# Mutating a minibinder against a Dabb family protein

The target is a Dabb family protein from a Clostridiales bacterium.

Target sequence: MVRHIVAWDFREEYSDDEQKMYGDKIKRELENLKNLIEGIVSIEVLTKAMFSSDADILLDCIFEDEEAYKVYQSHPEHQRVATYVVRPRTCNRKCFDYYMD

Starting binder sequence: SEEIEQEIEMFRKALQSMKDNGRSEEDIEEFIMHHQIALVLMQKFGMSRDEAADVVAELAPKLSEEEMRELLQELEQAQ

Predicted complex (target, then binder):
């Protein structure tokens, strides 16, 4: 299995209501990819960062194998969500990809 | 180019999936407009896919729907 973790900040200093609205949409759209794309073992998006968190939003995703991860990255629904739902509201993307035992 | 053709194909597949999953007309129209701007940036202005996506991501939160349409028209008219 492989693990794909991504951290972002919100792109602007959004109000509390805006952060909730945009975070909820990002969480919903990314987590729904499990219903649309084969080979996702688990996917969770965390948007309620504590004050000690260095980032605002975290994606934690586990794929069956490296091939499933490659399929996910090129999948049209992932491309749509990443480009037009996530990217407009986020910045400072950091990605952590690991093999799992 | 091959990069542009691949981007158009990915767009068509994503659009069909949105329709199949019952997304609203407003969501679909927004996606189409963002893609059209990105495509013009790639085709006329020589931007890579990532460069075009970054420009759309910067502008979309700041512009109204009408301003985005005006932008698209001006980009299509540019020499």
């Amino acid at each position: 299995m492989v693990r794909h973790i991504v951290a972002w900040d919100f792109r602007e200093e959004y109000s509390d209501d805006e952060q909730k609205m945009y975070g909820d949409k990002i969480k919903r759209e990314l987590e729904n990819l499990k219903n649309l794309i084969e080979g996702i073992v688990s996917i969770e998006v965390l948007t309620k960062a504590m004050f000690s968190s260095d980032a605002d939003i975290l994606l934690d995703c586990i794929f069956e194998d490296e091939e499933a991860y490659k399929v996910y990255q090129s999948h049209p629904e992932h491309q749509r969500v990443a480009t037009y739902v996530v990217r407009p509201r986020t910045c400072n993307r950091k990605c952590f990809d690991y093999y799992m035992d | 180019s091959e990069e542009i053709e691949q981007e158009i194909e990915m767009f068509r597949k994503a659009l069909q999936s949105m329709k199949d999953n019952g997304r609203s007309e407003e969501d679909i129209e927004e996606f189409i407009m963002h893609h059209q701007i990105a495509l013009v940036l790639m085709q006329k202005f020589g931007m890579s896919r990532d460069e075009a996506a970054d420009v759309v991501a910067e502008l979309a939160p700041k512009l109204s729907e009408e301003e985005m349409r005006e932008l698209l028209q001006e980009l299509e008219q540019a020499q």

All structures and binding changes described here are computational predictions, not experimental observations.

## Candidate 1

With serine in place of Ala14, tryptophan in place of Glu58 and glutamate in place of Lys62, the binder's predicted affinity decreases. In the starting design, Ala14 rests against the target's Pro76, Lys62 grazes its Glu12, and Glu58 has no consistent partner. Glutamate at 62 could repel that Glu12, but the variant cannot be placed reliably, so the cause is uncertain. The starting sequence remains the working design.

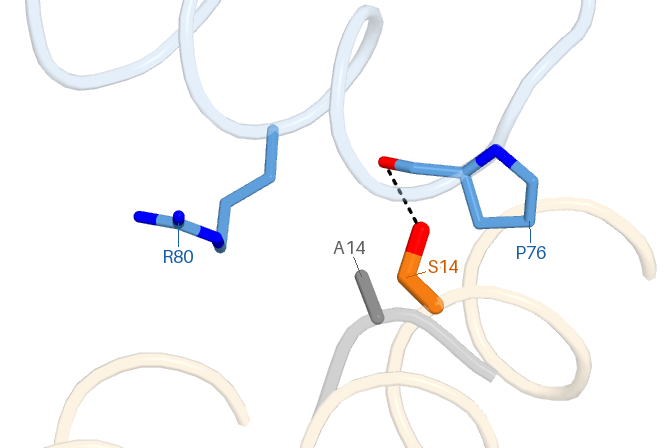
Serine in place of binder Ala14, with target Pro76 and Arg80; close-ups show old side chains in gray, new ones in orange and target residues in blue. Dashes in these pictures mark polar contacts in a single prediction; the text goes by what most predictions agree on, which may be fewer bonds.

## Candidate 2

Engineered into the working design, tryptophan in place of Ala53 is predicted to loosen binding. The alanine, in the binder's third helix, lies against the target's Arg87. Tryptophan can stack on arginine, but its large rings may not fit where a methyl group sits. No dependable pose emerges to test this, and alanine stays.

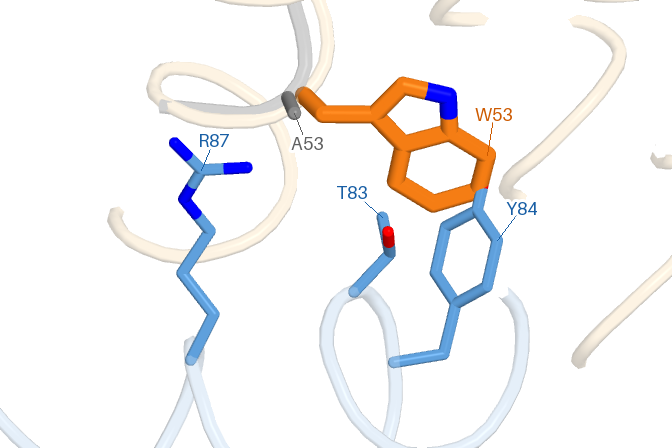
Tryptophan in place of binder Ala53, overlaid on the earlier design's pose, with target Thr83, Tyr84 and Arg87.

## Candidate 3

For aspartate in place of Ser17, computed affinity is lower than the working design's. This first-helix serine touches the target's Glu77 and hydrogen-bonds to it. The variant's position is uncertain, but exchanging a hydroxyl for a negative charge beside a glutamate plausibly turns attraction into repulsion. Serine is kept.

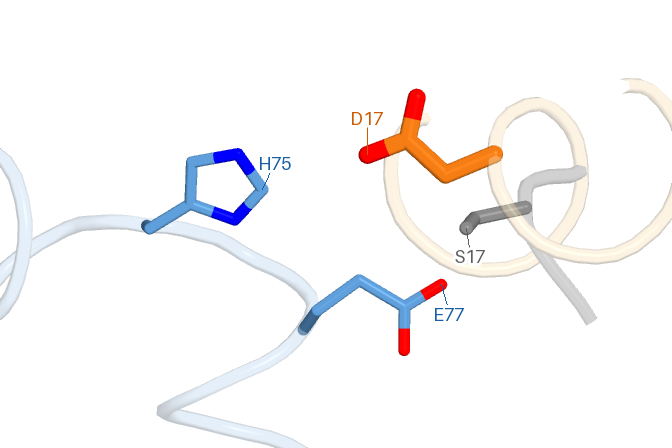
Aspartate in place of binder Ser17, with target His75 and Glu77.

## Candidate 4

Modeling suggests that, with phenylalanine in place of Met10, leucine in place of Lys13 and alanine in place of Asp50, the binder loses affinity. Originally, Met10 and Lys13 both meet the target's Pro76, Met10 also reaches its Gln79, and Asp50 brushes its Arg87. The variant has no well-defined binding mode, so the loss cannot be traced to one mutation. None is retained.

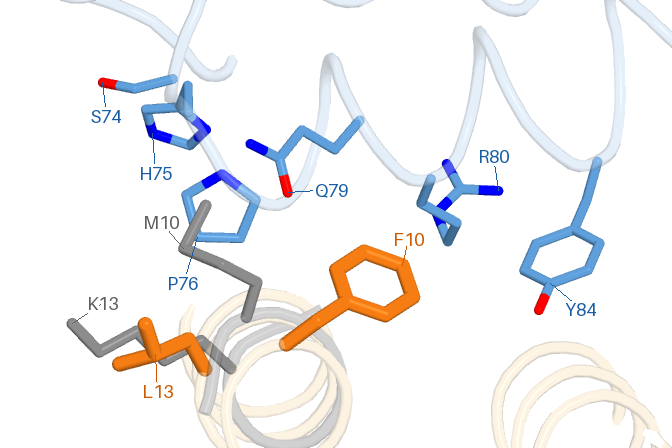
Phenylalanine and leucine in place of binder Met10 and Lys13, with target Ser74, His75, Pro76, Gln79, Arg80 and Tyr84.

## Candidate 5

Combining arginine in place of Phe31, tyrosine in place of Arg49 and tryptophan in place of Pro61 appears highly detrimental to predicted binding. In the working design, Phe31 lies against the target's Arg80 and Tyr84, Arg49 hydrogen-bonds to its Thr83, and Pro61 touches its Arg89. Arginine at 31 would put a positive charge near the target's Arg80, a possible liability, though the new contacts cannot be resolved. The set is discarded.

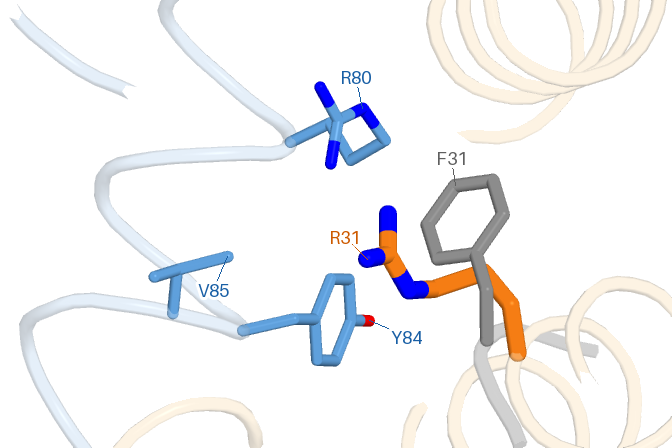
Arginine in place of binder Phe31, overlaid on the earlier design's pose, with target Arg80, Tyr84 and Val85.

## Candidate 6

In simulations, a variant with leucine in place of Phe31, glutamate in place of Ala53 and arginine in place of Lys62 is predicted to bind far less favorably than the working design. Leucine lacks the flat ring that meets the target's Arg80 and Tyr84, and glutamate, although complementary in charge to the target's Arg87, needs more room than alanine. Without a trustworthy pose, both explanations are conjecture. The working design stands.

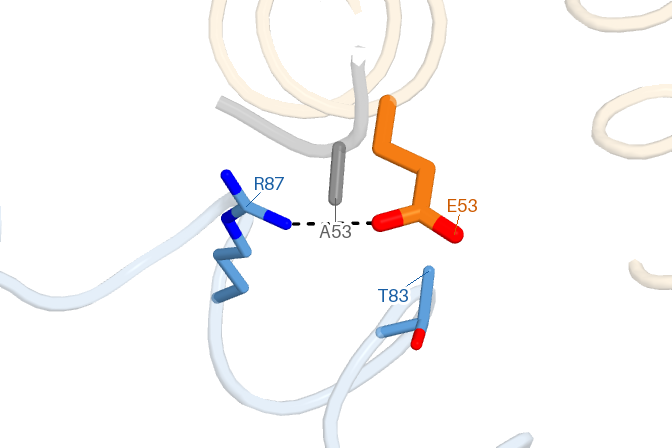
Glutamate in place of binder Ala53, with target Thr83 and Arg87.

## Candidate 7

With lysine in place of Arg49, predicted affinity increases greatly. The arginine, in the third helix, hydrogen-bonds to the target's Thr83 but sits close to the like-charged Arg87 of the target. Lysine does neither and only skims the target's Gln79, while the binder's His35 gains contact with the target's Tyr84. Relief of repulsion may outweigh the lost hydrogen bond: lysine is still positive, but its charge apparently sits elsewhere. This becomes the working design.

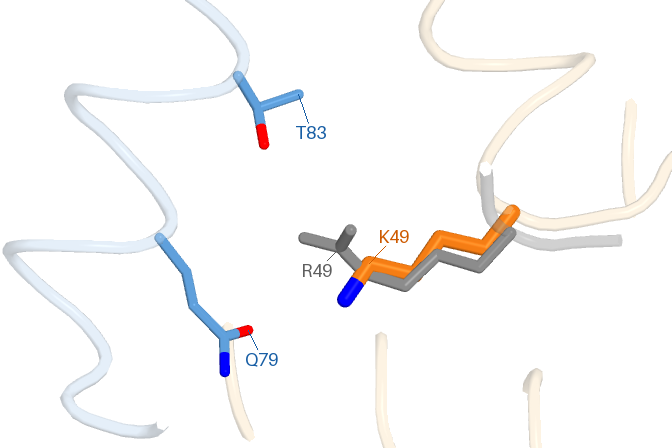
Lysine in place of binder Arg49, with target Gln79 and Thr83.

## Candidate 8

Introduced together, asparagine in place of Met10, leucine in place of His34 and isoleucine in place of Leu39 are predicted to loosen binding sharply. Asn10 trades methionine's packing against the target's Pro76 and Gln79 for a hydrogen bond to that glutamine. Leu34 keeps histidine's contact with the target's Tyr84, and position 39 stays off the interface.

Elsewhere, the binder's His35 leaves the target's Tyr84, and its Pro61 shifts from target Pro88 and Arg89 to Tyr14. Lost packing may explain the decline, but no mutation is isolated and none is kept.

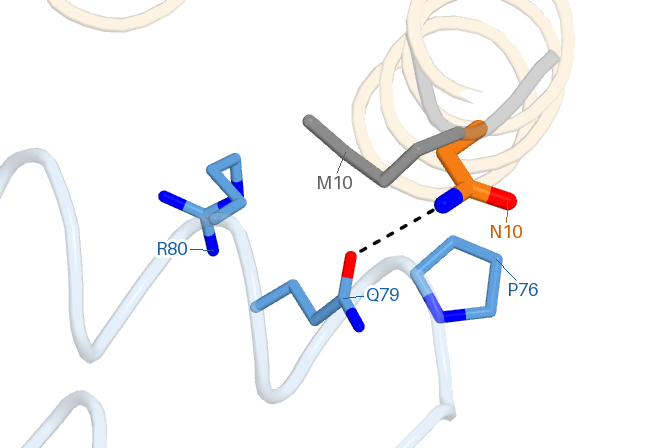
Asparagine in place of binder Met10, with target Pro76, Gln79 and Arg80.

## Candidate 9

For glutamine in place of Lys13, lysine in place of Arg23 and isoleucine in place of Val56, computed affinity is lower. Each newcomer keeps its predecessor's partners on the target: Gln13 touches Pro76, Ile56 touches Tyr84, and Lys23, in a loop, forms a salt bridge with Glu29 near Arg80. The binder's His35 and Pro61 lose packing, while its Asp27 and Lys49 gain polar contacts. These shifts give no clear explanation, and the working design is unchanged.

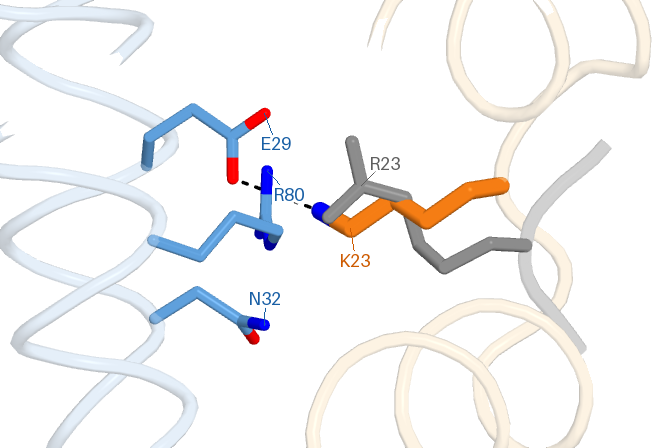
Lysine in place of binder Arg23, with target Glu29, Asn32 and Arg80.

## Candidate 10

Modeling suggests that, with histidine in place of Ala53, the binder loses affinity. The ring leans on the target's Thr83 instead of its Arg87. The binder's His35 slips off the target's Tyr84, although its Lys62 gains a salt bridge with the target's Glu12. Together with the tryptophan result, this suggests that position 53 has little room for a ring. Alanine remains.

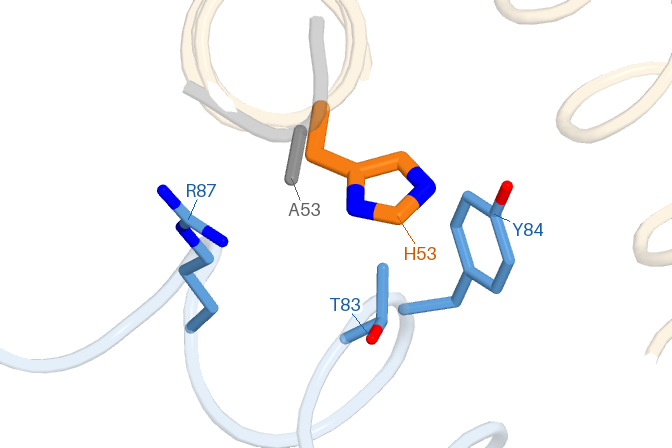
Histidine in place of binder Ala53, with target Thr83, Tyr84 and Arg87.

## Candidate 11

Arginine in place of Asn21 appears strongly detrimental to predicted binding. Both residues, in the first helix, touch the target's Leu36, and the only contact lost is between the binder's Pro61 and the target's Arg89. A long, charged side chain may suit a leucine neighbor poorly, but the contacts do not account for so large a drop. Asparagine stays.

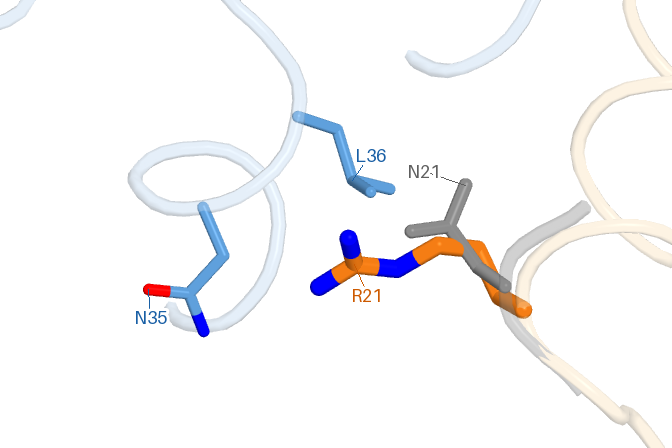
Arginine in place of binder Asn21, with target Asn35 and Leu36.

## Candidate 12

In simulations, a variant with glutamate in place of Asp50, glycine in place of Ala53 and aspartate in place of Glu58 shows much less favorable computed binding. In the working design, Asp50 forms a salt bridge with the target's Arg87, Ala53 lies against that arginine, and Glu58 grazes the target's Arg11. Both charges are conserved, but their reach changes, and glycine removes a methyl group and tends to destabilize helices. The pose is too uncertain to separate these effects, and all three are dropped.

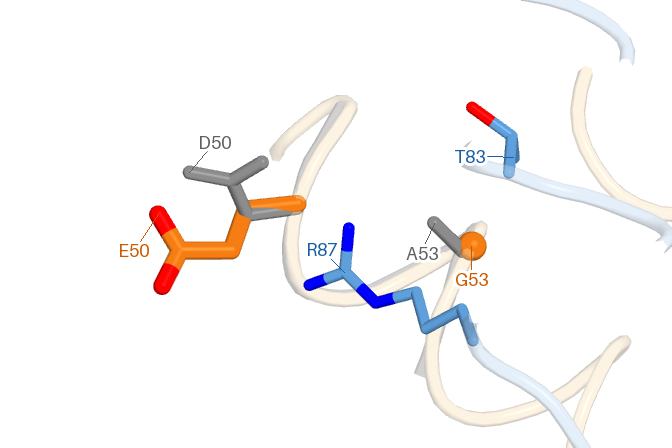
Glycine and glutamate in place of binder Ala53 and Asp50, overlaid on the earlier design's pose, with target Thr83 and Arg87.

## Candidate 13

With alanine in place of His34, predicted affinity decreases steeply. The histidine, in the second helix, rests on the target's Tyr84, which alanine scarcely reaches. The binder's His35 also loses that tyrosine, and its Ala53 loses the target's Arg87. Position 34 seems to need enough bulk to seat the neighboring contacts as well as its own. The mutation is not kept.

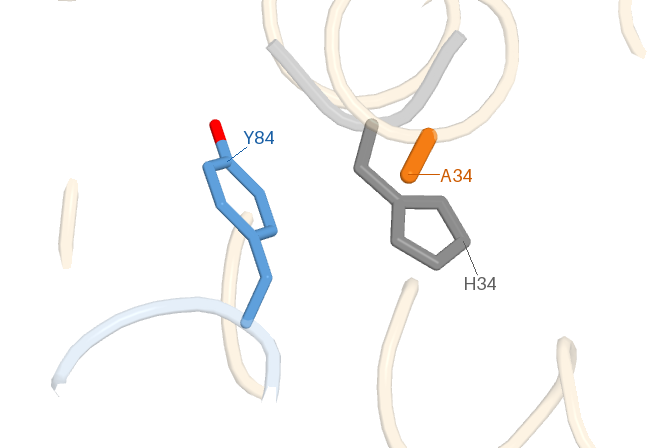
Alanine in place of binder His34, with target Tyr84.

## Candidate 14

Engineered into the working design, aspartate in place of Glu58 is predicted to loosen binding. Glutamate just reaches the target's Arg11, whereas aspartate, one methylene shorter, has no lasting partner. The binder's His35 again leaves the target's Tyr84. Shorter reach or aspartate's lower helix propensity could be responsible. Glutamate is retained.

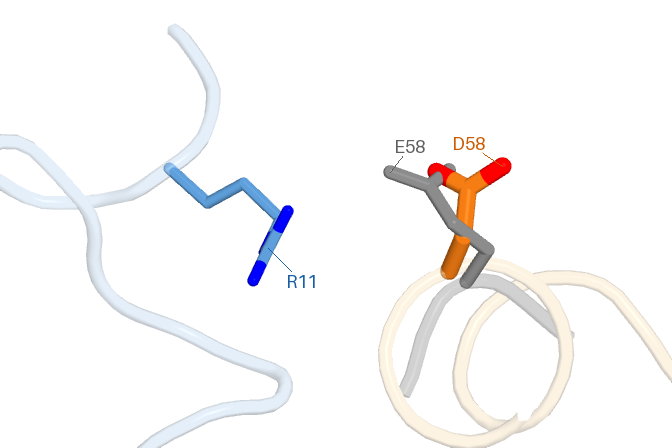
Aspartate in place of binder Glu58, with target Arg11.

## Candidate 15

For methionine in place of Glu30, serine in place of Ala53 and aspartate in place of Glu58, computed affinity is far lower. Methionine cannot reproduce Glu30's salt bridge with the target's Lys25, and serine adds polarity where alanine meets the target's Arg87. Asp58 alone costs less, so the other mutations probably contribute, though the variant cannot be positioned with confidence. The working design is unchanged.

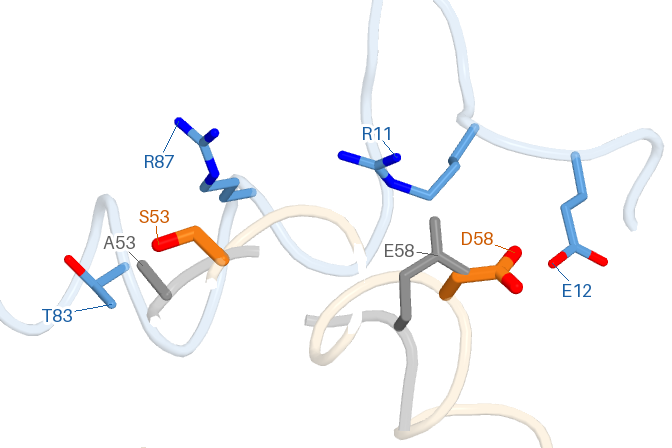
Serine and aspartate in place of binder Ala53 and Glu58, with target Arg11, Glu12, Thr83 and Arg87.

## Candidate 16

Modeling suggests that, with leucine in place of His34, phenylalanine in place of His35 and leucine in place of Ala38, the binder gains affinity. All three lie in the second helix near the target's Tyr84. Leu34 maintains packing on it, Phe35 touches it more lightly than histidine does, and position 38 still only grazes it. The binder's Lys62 gains a salt bridge with the target's Glu12, although its Glu58 nears that same acid and its Pro61 leaves the target's Arg89.

A more hydrophobic surface around the tyrosine may help, but the credit belongs to the set, especially since Leu34 also occurs in the poorly faring candidate 8. All three mutations join Lys49 in the working design.

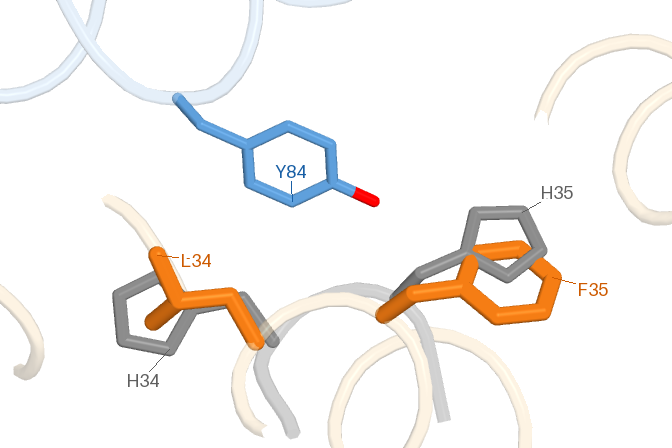
Leucine and phenylalanine in place of binder His34 and His35, with target Tyr84.

## Candidate 17

Combining asparagine in place of Met10, histidine in place of Phe35 and glutamate in place of Lys49 appears detrimental to predicted binding. Positions 35 and 49 keep their marginal contacts with the target's Tyr84 and Thr83, respectively. Asn10 again exchanges packing on the target's Pro76 and Gln79 for a hydrogen bond to the latter. Its presence in both this variant and candidate 8 casts suspicion on that exchange without proving it harmful. None is carried forward.

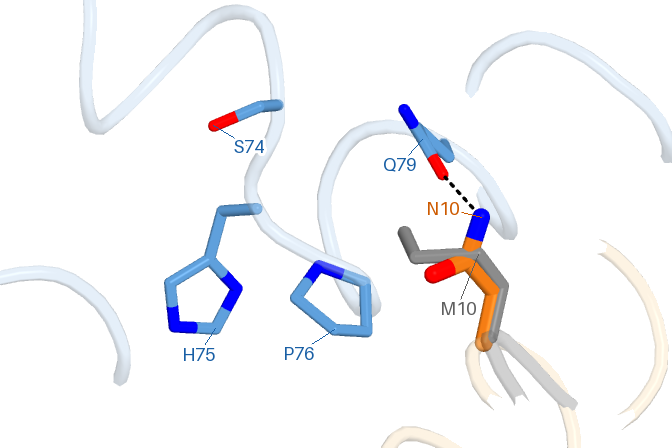
Asparagine in place of binder Met10, with target Ser74, His75, Pro76 and Gln79.

## Candidate 18

In simulations, a variant with tyrosine in place of Arg23, histidine in place of Leu38 and glutamine in place of Asp50 is predicted to bind less favorably than the working design. Tyr23 gives up the salt bridge with the target's Glu29 but hydrogen-bonds to its Glu29, Asn32 and Arg80, and His38 hydrogen-bonds to its Tyr84. Gln50 loses aspartate's salt bridge and backbone hydrogen bond with the target's Arg87, from which the binder's Ala53 also separates. The new hydrogen bonds apparently fail to repay these losses, and the set is discarded.

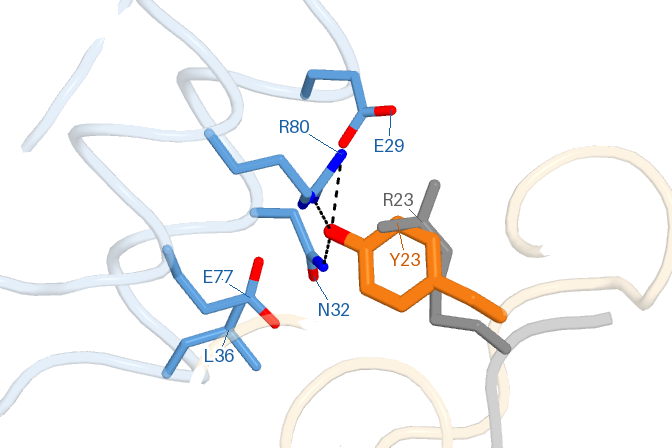
Tyrosine in place of binder Arg23, with target Glu29, Asn32, Leu36, Glu77 and Arg80.

## Candidate 19

With tyrosine in place of Leu34, predicted affinity decreases greatly. Tyrosine still lies against the target's Tyr84, and the binder's Lys49 gains a hydrogen bond to the target's Gln79, but its Glu58 loses a salt bridge with the target's Arg11. The larger side chain may nudge the binder out of position. Given the alanine result, intermediate size seems to suit position 34, and leucine stays.

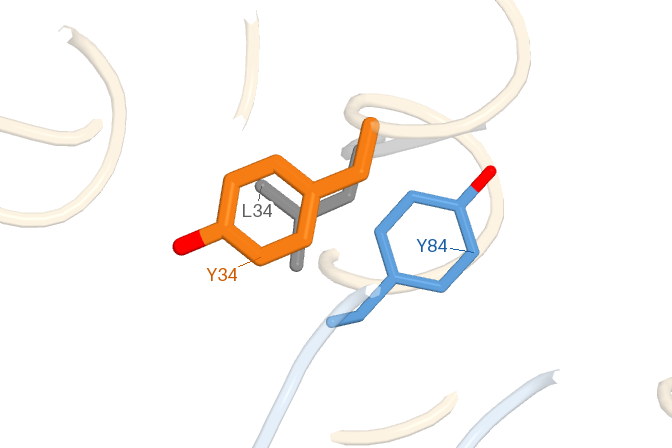
Tyrosine in place of binder Leu34, with target Tyr84.

## What the predictions favor

The best design overall is candidate 16, which carries Leu34, Phe35, Leu38 and Lys49. It has a confidently modeled interface and is predicted to bind far better than the starting design.

Final binder sequence: SEEIEQEIEMFRKALQSMKDNGRSEEDIEEFIMLFQILLVLMQKFGMSKDEAADVVAELAPKLSEEEMRELLQELEQAQ

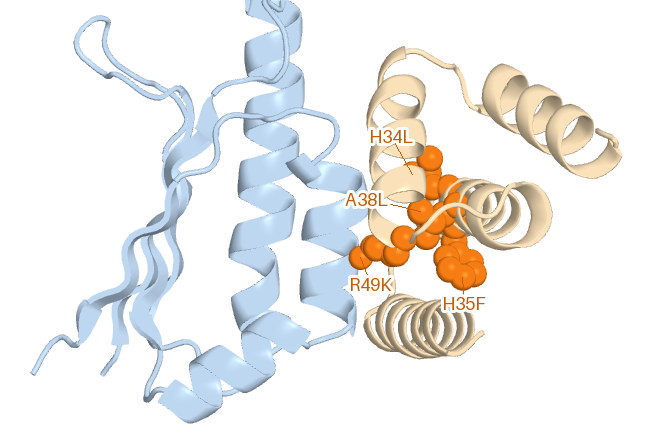
The whole final complex, with the target in pale blue, the binder in pale orange and side chains that differ from the start as orange spheres.

The interface centers on the target's helical stretch from Pro76 to Arg87. The binder's Met10, Lys13 and Ala14 cover the target's Pro76, and its Ser17 offers a neutral hydroxyl to the target's Glu77. Its Met18 and Phe31 meet the target's Arg80, while its Phe31, Leu34 and Val56 surround the target's Tyr84. The predictions favor a medium-sized side chain at binder position 34 and, as a group, hydrophobic residues at 34, 35 and 38.

Around the target's Arg87, they favor the binder's acidic Asp50 and Asp54, compact Ala53 and Ala57, and lysine over arginine at 49, though positions 54 and 57 are untested. At the edges, the binder's Arg23, Glu58 and Lys62 pair with the target's Glu29, Arg11 and Glu12, respectively.

Single mutations in the binder argue against aspartate at 17 or 58, arginine at 21, alanine or tyrosine at 34, and rings at 53. Combined mutations suggest, less firmly, preserving Met10 and Phe31 and not trading packing or salt bridges for extra hydrogen bonds.